Interviewer: What surface of the target does this binder cover?

Designer: The target is an antitoxin SocA-like Panacea domain-containing protein. The 82-residue minibinder covers a patch of loops and helices rich in aromatic side chains, with a few charged ones among them. All structures here, and all verdicts on whether binding rises, falls or holds, are computed rather than measured.

Interviewer: The target's sequence is: MIMYKKYSYKDISDWFLAKESMTHKKLQKLTYYAEAWSWALLKHGILNDTAFQAWIHGPVSPELWEVYKNYGWNDIPKKDLRNDYLFDEKTLDVLDAVWTTYGQKSGYELECLSHSEDPWKKARNGLLEFQPSNNVINSEDMKIYYISIYNGD

The starting binder, our lead until a replacement improves on it, is: SKEELEIYKKLREKLDEAIKEGNFEKYKEEMKKIKEEVEKTNIDEEVKKLVKYAVEANTPRMFYPTLDEALDLLTKIIKELE

This is the structural model for those sequences.
């Protein structure tokens, strides 16, 4: 059993938008944590069409950015229809855990949290604080770090 | 100050326009002029650094994320001053 189902960043981000309206920044971080925790809990990622990059203000999917960049500083509207039916149970369990853990935090709080975590820091690779970067955040770093948090290391 | 707030708002509108329109060559040149103008002011130094980095960006893939980062910082600053 080496094949596992993966999903579009659009489907995963829509799942969060069905919960509430939110800023683009918050949506990016929640989608990042869904991928990161999938690596820790499922031992594989759940996204098939994006990789997160270590931008100044935290992890960003450039593909998701292209979709929502025109909202500027405004909230993206809540989606009326839930899309739970697209996802298998293990993926839904991860999404629910991410929402429970992070959903009450602001985009800014999630940015600050991501700055303190190894995957983003390692991808920055010694860059200056305000130096821009498209460096991809390594999935193995996500797996190692978030497993360590899960186990209390 | 009120003058600084207007500078921040004007810059935020320009960056938003650049992101929405997507014309790299046009807005790269406008950012050079903006850099010269903001360096004459006492606005936030991190804003000035992001403007400088945008001017230095050689590709749209570096340019537009840098503008987006500046937009985020400007939004925080404007919120504090209002």
């Amino acid at each position: 059993m080496i094949m596992y189902k993966k999903y579009s960043y659009k489907d995963i981000s829509d799942w969060f938008l069905a919960k509430e309206s939110m800023t683009h920044k918050k949506l990016q971080k929640l989608t990042y944590y869904a991928e990161a925790w999938s690596w820790a809990l499922l031992k594989h990622g759940i996204l098939n069409d994006t990789a997160f990059q270590a931008w100044i203000h935290g992890p960003v999917s450039p593909e998701l950015w292209e979709v929502y960049k025109n909202y500027g500083w405004n909230d993206i509207p809540k989606k009326d229809l839930r899309n739970d039916y697209l996802f298998d149970e293990k993926t839904l369990d991860v999404l629910d855990a991410v929402w429970t853990t992070y959903g009450q935090k602001s985009g800014y709080e999630l940015e600050c949290l991501s700055h303190s975590e190894d995957p983003w820091k390692k991808a920055r690779n010694g860059l200056l604080e305000f130096q821009p970067s498209n460096n991809v955040i390594n999935s193995e770093d996500m797996k190692i770090y978030y497993i360590s948090i899960y186990n209390g290391d | 100050s009120k003058e600084e707030l207007e500078i921040y708002k004007k810059l935020r509108e320009k960056l938003d326009e650049a992101i929405k329109e997507g014309n790299f060559e046009k807005y790269k040149e406008e950012m050079k002029k903006i850099k010269e103008e903001v360096e004459k002011t006492n606005i936030d130094e991190e804003v000035k650094k992001l403007v400088k980095y945008a001017v230095e960006a050689n590709t749209p893939r570096m340019f537009y994320p840098t503008l987006d980062e500046a937009l985020d910082l400007l939004t925080k600053i404007i919120k504090e001053l209002e």

The first trial is p.Tyr53Ile, in binder helix 3, where the tyrosine lies against target Phe130, Gln131 and Pro132. Does it make a better binder?

Designer: No, a worse one is predicted. The variant cannot be placed reliably on the target, so its contacts are unknown. A short, branched side chain may cover this loop less well than a broad ring.

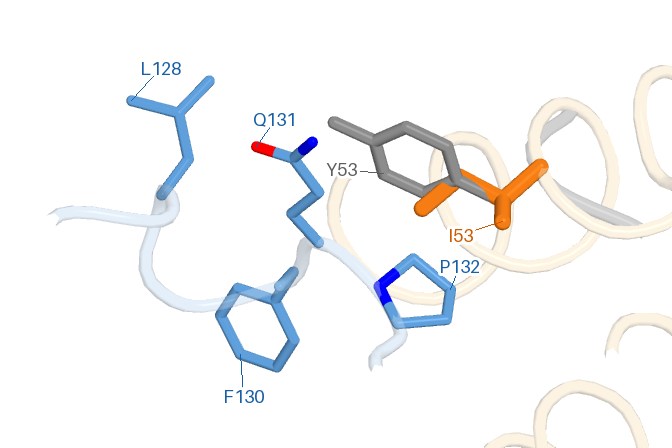
Binder p.Tyr53Ile is overlaid on the earlier pose, with the old side chain gray, the new one orange, and target Leu128, Phe130, Gln131 and Pro132 blue. In every panel, a dashed line is a polar contact in that particular model; the discussion ignores those that don't recur across predictions.

Interviewer: In binder helix 4, Glu69 touches target Trp55, Ile56 and His57, hydrogen bonding to the backbone of Ile56 and His57 and to the histidine's side chain. Would p.Glu69Asn hurt how the binder sticks?

Designer: Yes, it's predicted to hurt, and no dependable complex emerges. Asparagine is shorter and neutral, so it probably cannot reproduce the carboxylate's hydrogen bonds.

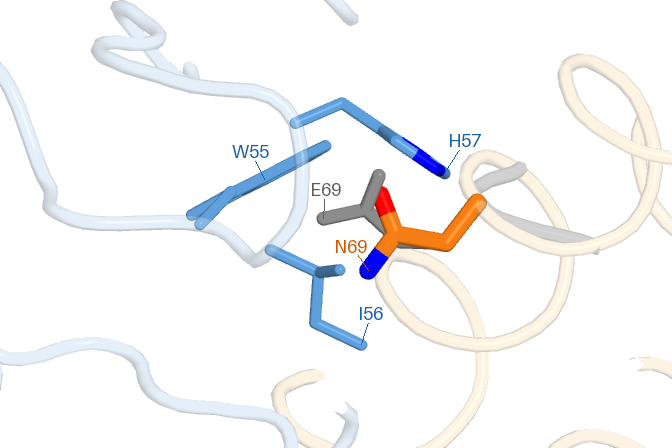
Binder p.Glu69Asn is superimposed on the earlier pose beside target Trp55, Ile56 and His57.

Interviewer: Should p.Tyr53Met, replacing the binder's ring against target Phe130, Gln131 and Pro132, go into affinity maturation?

Designer: No; it seems to undermine predicted binding. The binder's placement is again uncertain. Methionine is hydrophobic and flexible, but this loop may need a flat aromatic face.

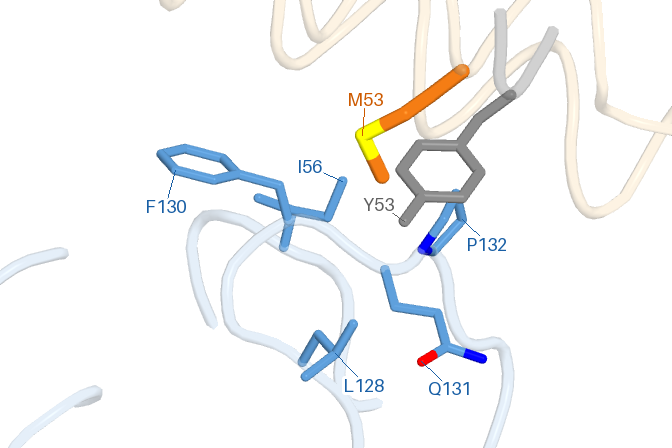
Binder p.Tyr53Met appears with target Ile56, Leu128, Phe130, Gln131 and Pro132.

Interviewer: Asp16, in binder helix 1, rests against target Trp73. Is p.Asp16Phe something I'd regret ordering?

Designer: No, it greatly improves predicted binding and becomes the current lead. The phenylalanine keeps the contact with target Trp73 and extends across Asn70, Tyr71 and Gly72. Its ring probably buries surface that a small, charged aspartate covers poorly.

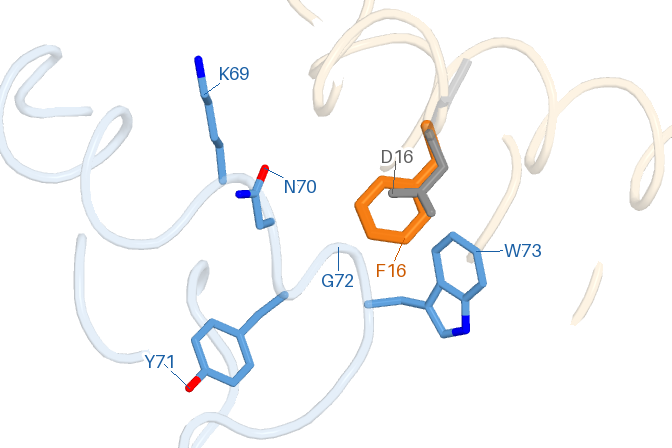
Binder p.Asp16Phe is shown beside the target stretch from Lys69 to Trp73.

Interviewer: Binder Thr66, in helix 4, sits against target Pro132. Which direction does affinity move with p.Thr66Ser?

Designer: Steeply downward, in the prediction. Serine only grazes the proline. It keeps threonine's hydroxyl but lacks the methyl group, which suggests that this small nonpolar contact matters.

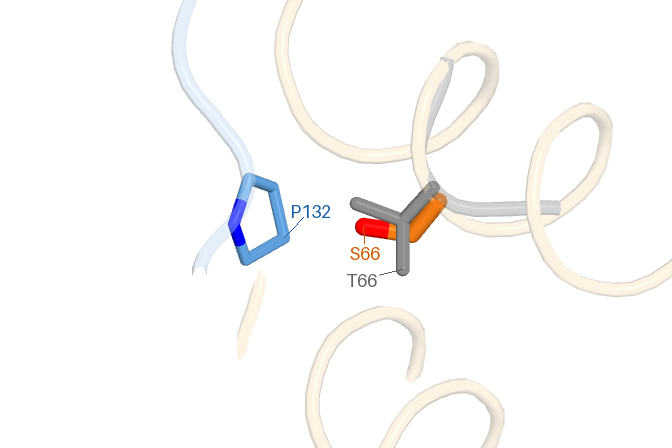
Binder p.Thr66Ser is shown next to target Pro132.

Interviewer: In the current lead, binder Tyr53 touches target Gln131 and Pro132. Does p.Tyr53Leu do anything to binding?

Designer: Yes, it is expected to weaken it greatly. Leucine meets target Phe130 and Pro132 but misses Gln131. Elsewhere, binder Met62 loses target Asn134, and binder Lys76 is no longer near target Lys25. As with isoleucine and methionine, hydrophobicity alone seems a poor substitute for tyrosine's shape.

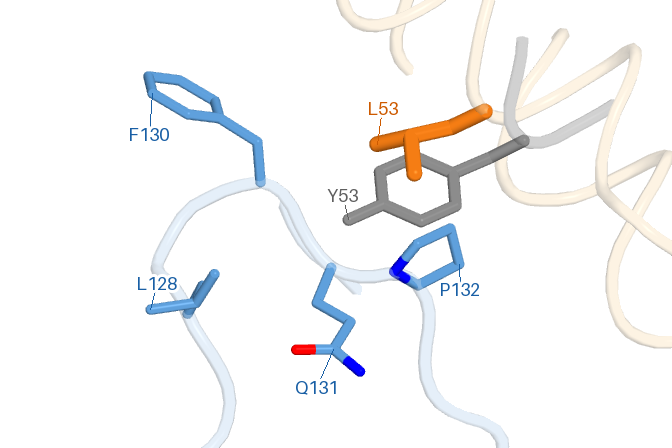
Binder p.Tyr53Leu appears with target Leu128, Phe130, Gln131 and Pro132.

Interviewer: Binder Phe16 spans target Asn70 through Trp73. Does p.Phe16Ile improve the binder?

Designer: No, it is predicted to be far worse, with no trustworthy bound arrangement. Isoleucine probably lacks the reach and flatness to cover that stretch.

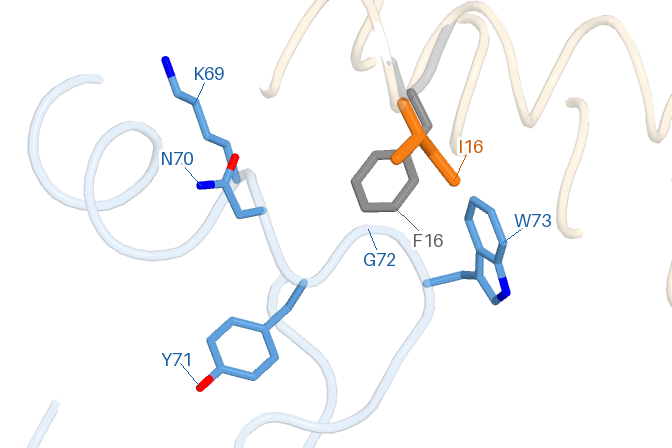
Binder p.Phe16Ile is overlaid on the earlier pose beside target Lys69 through Trp73.

Interviewer: Binder Lys76, in helix 4, leans on target Tyr108 and forms a salt bridge with Glu111, close to the target's similarly charged Lys25. Would p.Lys76Arg hurt binding?

Designer: No, it's predicted to help, actually, and it joins Phe16 in the current lead. Arginine has the same partners and the same positive neighbour, so the contacts don't explain the gain. Its flat guanidinium group may suit the tyrosine ring better.

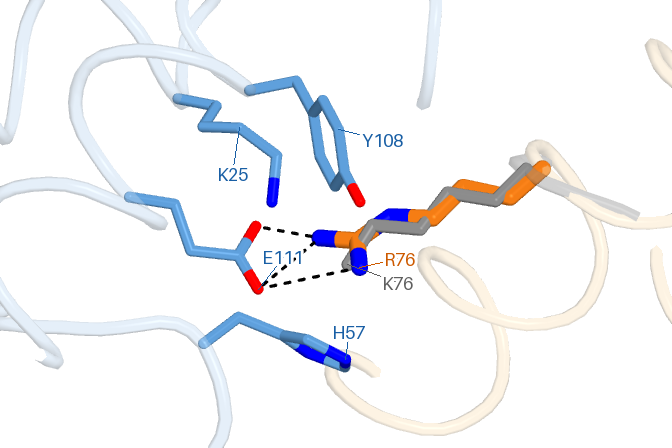
Binder p.Lys76Arg is shown among target Lys25, His57, Tyr108 and Glu111.

Interviewer: Glu46, in binder helix 3, touches target Phe130. Should p.Glu46Lys go into affinity maturation?

Designer: It's optional; predicted binding is about the same, and the current lead stays. Lysine still touches the phenylalanine. Binder Glu13 now meets target Trp73, and binder Arg76 hydrogen bonds to target His57, without evident benefit. The sign of the charge here seems unimportant.

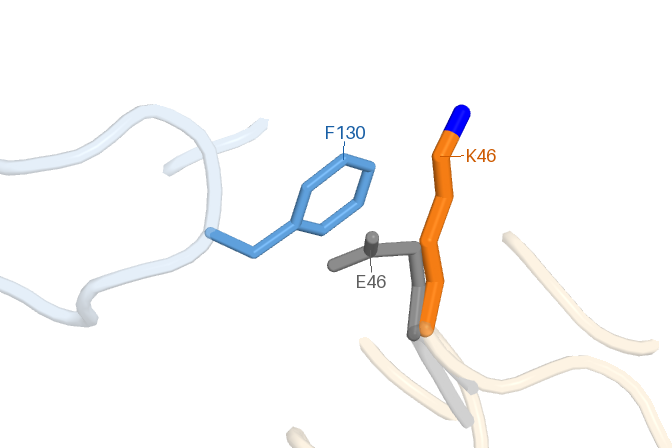
Binder p.Glu46Lys is shown beside target Phe130.

Interviewer: Would I regret ordering p.Glu46Ala, which shortens that same binder side chain against target Phe130?

Designer: Not really; computed binding is essentially unchanged, and the lead keeps Glu46. Alanine still contacts target Phe130, as binder Tyr53 now does too, while binder Arg76 is no longer close to target Lys25. Apparently a long side chain is unnecessary here.

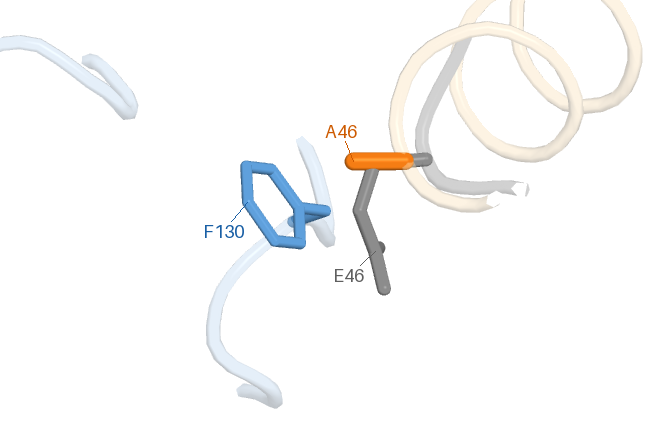
Binder p.Glu46Ala appears next to target Phe130.

Interviewer: Binder Arg76 lies against target Tyr108 and pairs with Glu111, near Lys25. Which way does affinity move with p.Arg76Met?

Designer: Sharply downward, by the prediction. Methionine keeps the tyrosine contact and removes the like-charge pairing, but loses the salt bridge. Nonpolar contact alone seems insufficient in these charged surroundings.

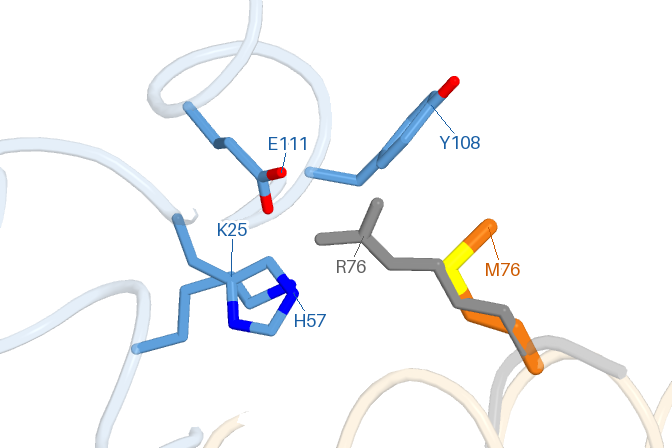
Binder p.Arg76Met is shown with target Lys25, His57, Tyr108 and Glu111.

Interviewer: Ile19, in binder helix 1, nestles against target Trp65 and Lys69. Does p.Ile19Met affect binding at all?

Designer: Yes, modelled binding is much weaker. Methionine retains target Trp65 but loses Lys69, and binder Leu71 comes away from target Trp73. Isoleucine's stiffer, branched shape may help seat helices 1 and 4 together on the target.

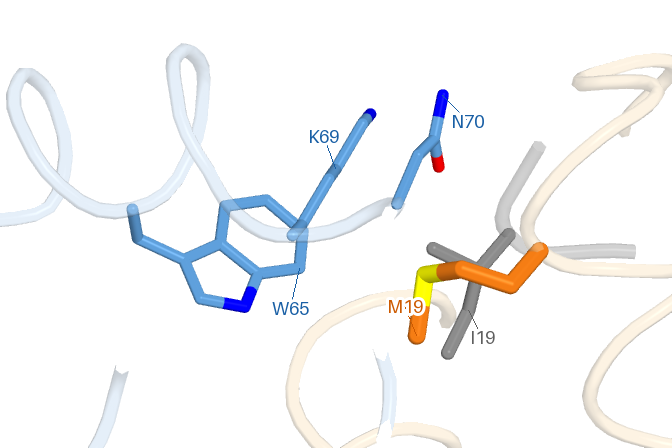
Binder p.Ile19Met appears with target Trp65, Lys69 and Asn70.

Interviewer: Does p.Phe16Lys, replacing the binder's ring over target Asn70 through Trp73, make a better binder?

Designer: No, a far worse one is predicted, and where it would sit is unclear. With aspartate, isoleucine and lysine all well behind phenylalanine, the likely requirement is a broad, uncharged face.

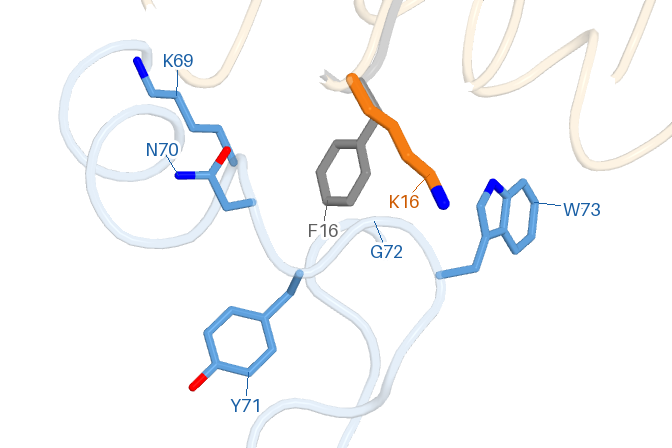
Binder p.Phe16Lys is superimposed on the earlier pose beside target Lys69 through Trp73.

Interviewer: Would p.Arg76Leu hurt how the binder sticks, given the arginine's contacts with target Tyr108 and Glu111?

Designer: Yes, it's predicted to hurt badly. Leucine makes no consistent contact with the target. Binder Leu71 also loses target Trp73, and binder Asp72 is no longer near target Glu111. Together with methionine, this suggests a preference for a long, positively charged side chain.

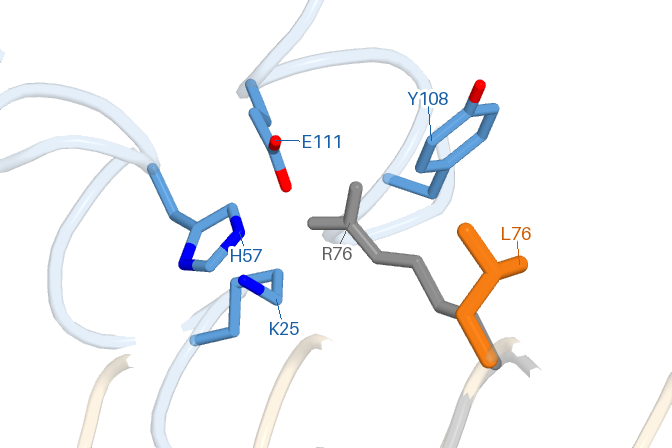
Binder p.Arg76Leu is shown among target Lys25, His57, Tyr108 and Glu111.

Interviewer: Leu50, in binder helix 3, only brushes target Ile56 and Phe130. Does p.Leu50Ala belong in affinity maturation?

Designer: No; it severely undermines predicted binding. Alanine has no persistent target contact, although binder Tyr53 picks up target Phe130. These contacts hardly explain so large a loss. Leucine may support the binder's own packing just beneath the interface.

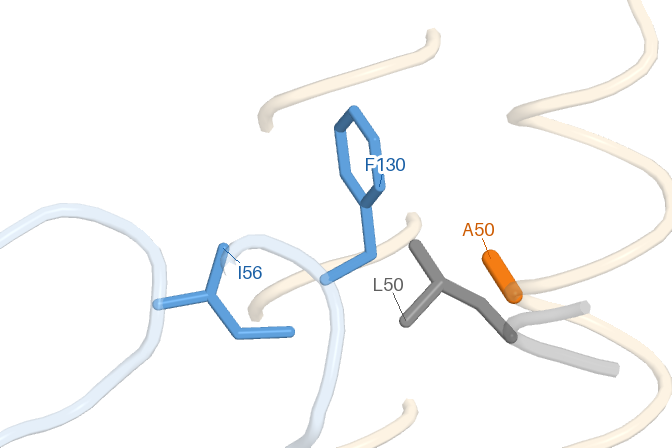
Binder p.Leu50Ala appears with target Ile56 and Phe130.

Interviewer: Met62, in binder helix 4, lies against target Pro132 and Asn134. Is p.Met62Thr an order I'd regret?

Designer: Probably; predicted binding gets worse. Threonine loses the proline and only skims the asparagine, presumably because it is too short to lie along this loop.

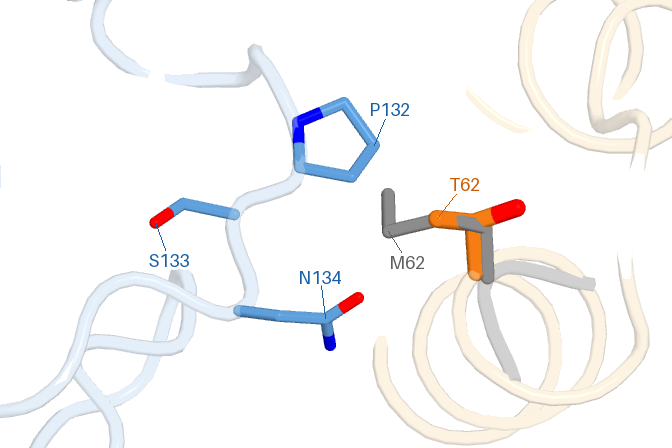
Binder p.Met62Thr is shown beside target Pro132, Ser133 and Asn134.

Interviewer: Binder Asp72, in helix 4, forms a salt bridge with target Lys25 and both touches and hydrogen bonds to His57, near the target's negative Glu111. Where does affinity go with p.Asp72Gln?

Designer: Upward, in the prediction, so it joins Phe16 and Arg76 in the current lead. Glutamine hydrogen bonds to target Lys25 and still touches His57, without the hydrogen bond there. Binder Glu69 no longer packs against that histidine, and binder Arg76 loses both its proximity to target Lys25 and its salt bridge with Glu111. Relief of like-charge repulsion may outweigh the lost salt bridges.

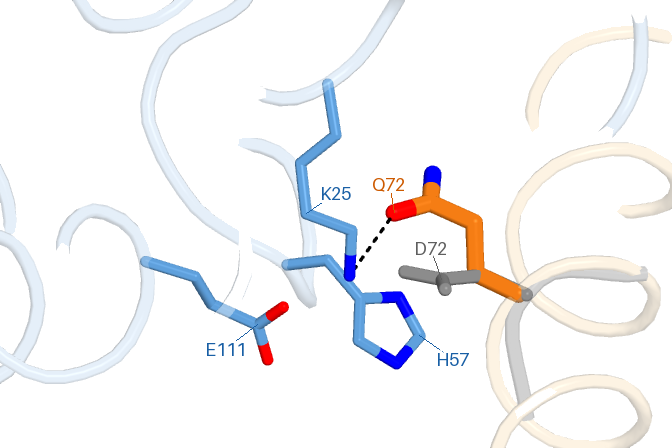
Binder p.Asp72Gln appears with target Lys25, His57 and Glu111.

Interviewer: Binder Glu69 still touches target Trp55 and Ile56 and keeps its hydrogen bonds to Ile56 and His57. Does p.Glu69Lys do anything to binding?

Designer: Yes, it is expected to weaken it drastically, and no reliable placement emerges. Backbone NH groups need a hydrogen-bond acceptor, which lysine's side chain cannot supply. With the asparagine result, that points to a need for both glutamate's reach and its carboxylate.

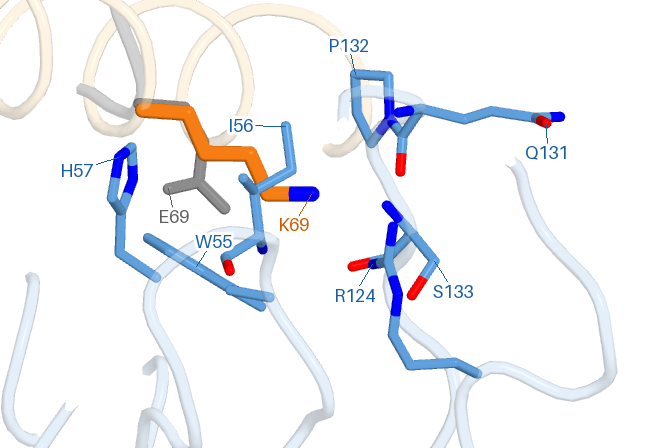
Binder p.Glu69Lys is overlaid on the earlier pose near target Trp55 through His57, Arg124 and Gln131 through Ser133.

Interviewer: Arg12, in binder helix 1, rests on target Trp73. Does p.Arg12Met make a better binder?

Designer: No, a much worse one is predicted. Methionine still touches the tryptophan, but binder Leu71 and Thr75 both lose it. Arginine may hold the ring in position for them, perhaps through a cation–π interaction.

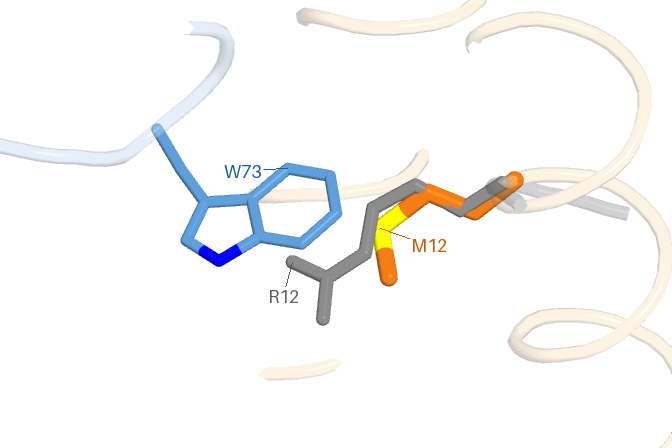
Binder p.Arg12Met is shown next to target Trp73.

Interviewer: Which design ranks best overall?

Designer: The one carrying p.Asp16Phe, p.Lys76Arg and p.Asp72Gln. It is predicted to bind far better than the start, with a confidently modelled interface. Its sequence is: SKEELEIYKKLREKLFEAIKEGNFEKYKEEMKKIKEEVEKTNIDEEVKKLVKYAVEANTPRMFYPTLDEALQLLTRIIKELE

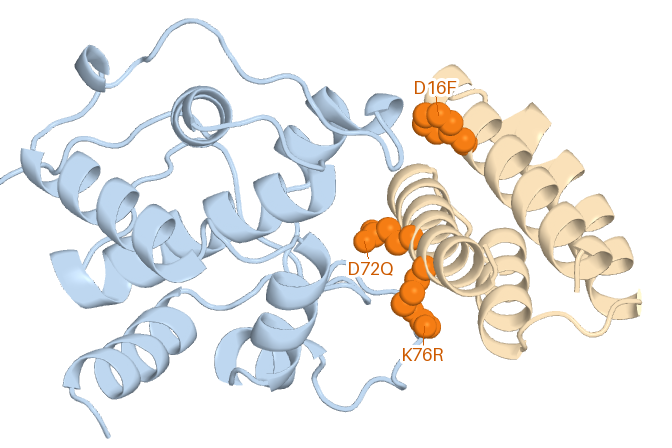
The whole final complex shows the target in pale blue and the binder in pale orange, with binder Phe16, Gln72 and Arg76 as orange spheres.

Interviewer: So what does this target want from a binder?

Designer: The predictions favor close, well-shaped packing around a polar anchor. On binder helix 1, they favor an aromatic ring at 16 over target Asn70 through Trp73, arginine at 12 beside that tryptophan, and branched isoleucine at 19. Along the target loop around Pro132, they favor the binder's broad Tyr53, long Met62 and methyl-bearing Thr66, with bulky Leu50 nearby.

On binder helix 4, the apparent anchor is Glu69, hydrogen bonded to target Ile56 and His57. Neutral, polar glutamine does better than aspartate at binder position 72. Arginine does best among the residues tried at 76, although its salt bridge is absent from the best design. Binder position 46 tolerates either charge or a small side chain.

The predictions argue against trimming the snug contacts, swapping the aromatic rings for aliphatic or charged side chains, shortening Glu69 or reversing its charge, and making binder position 12 or 76 nonpolar. Even on this aromatic surface, they favor a side chain's particular shape and polarity over hydrophobicity alone.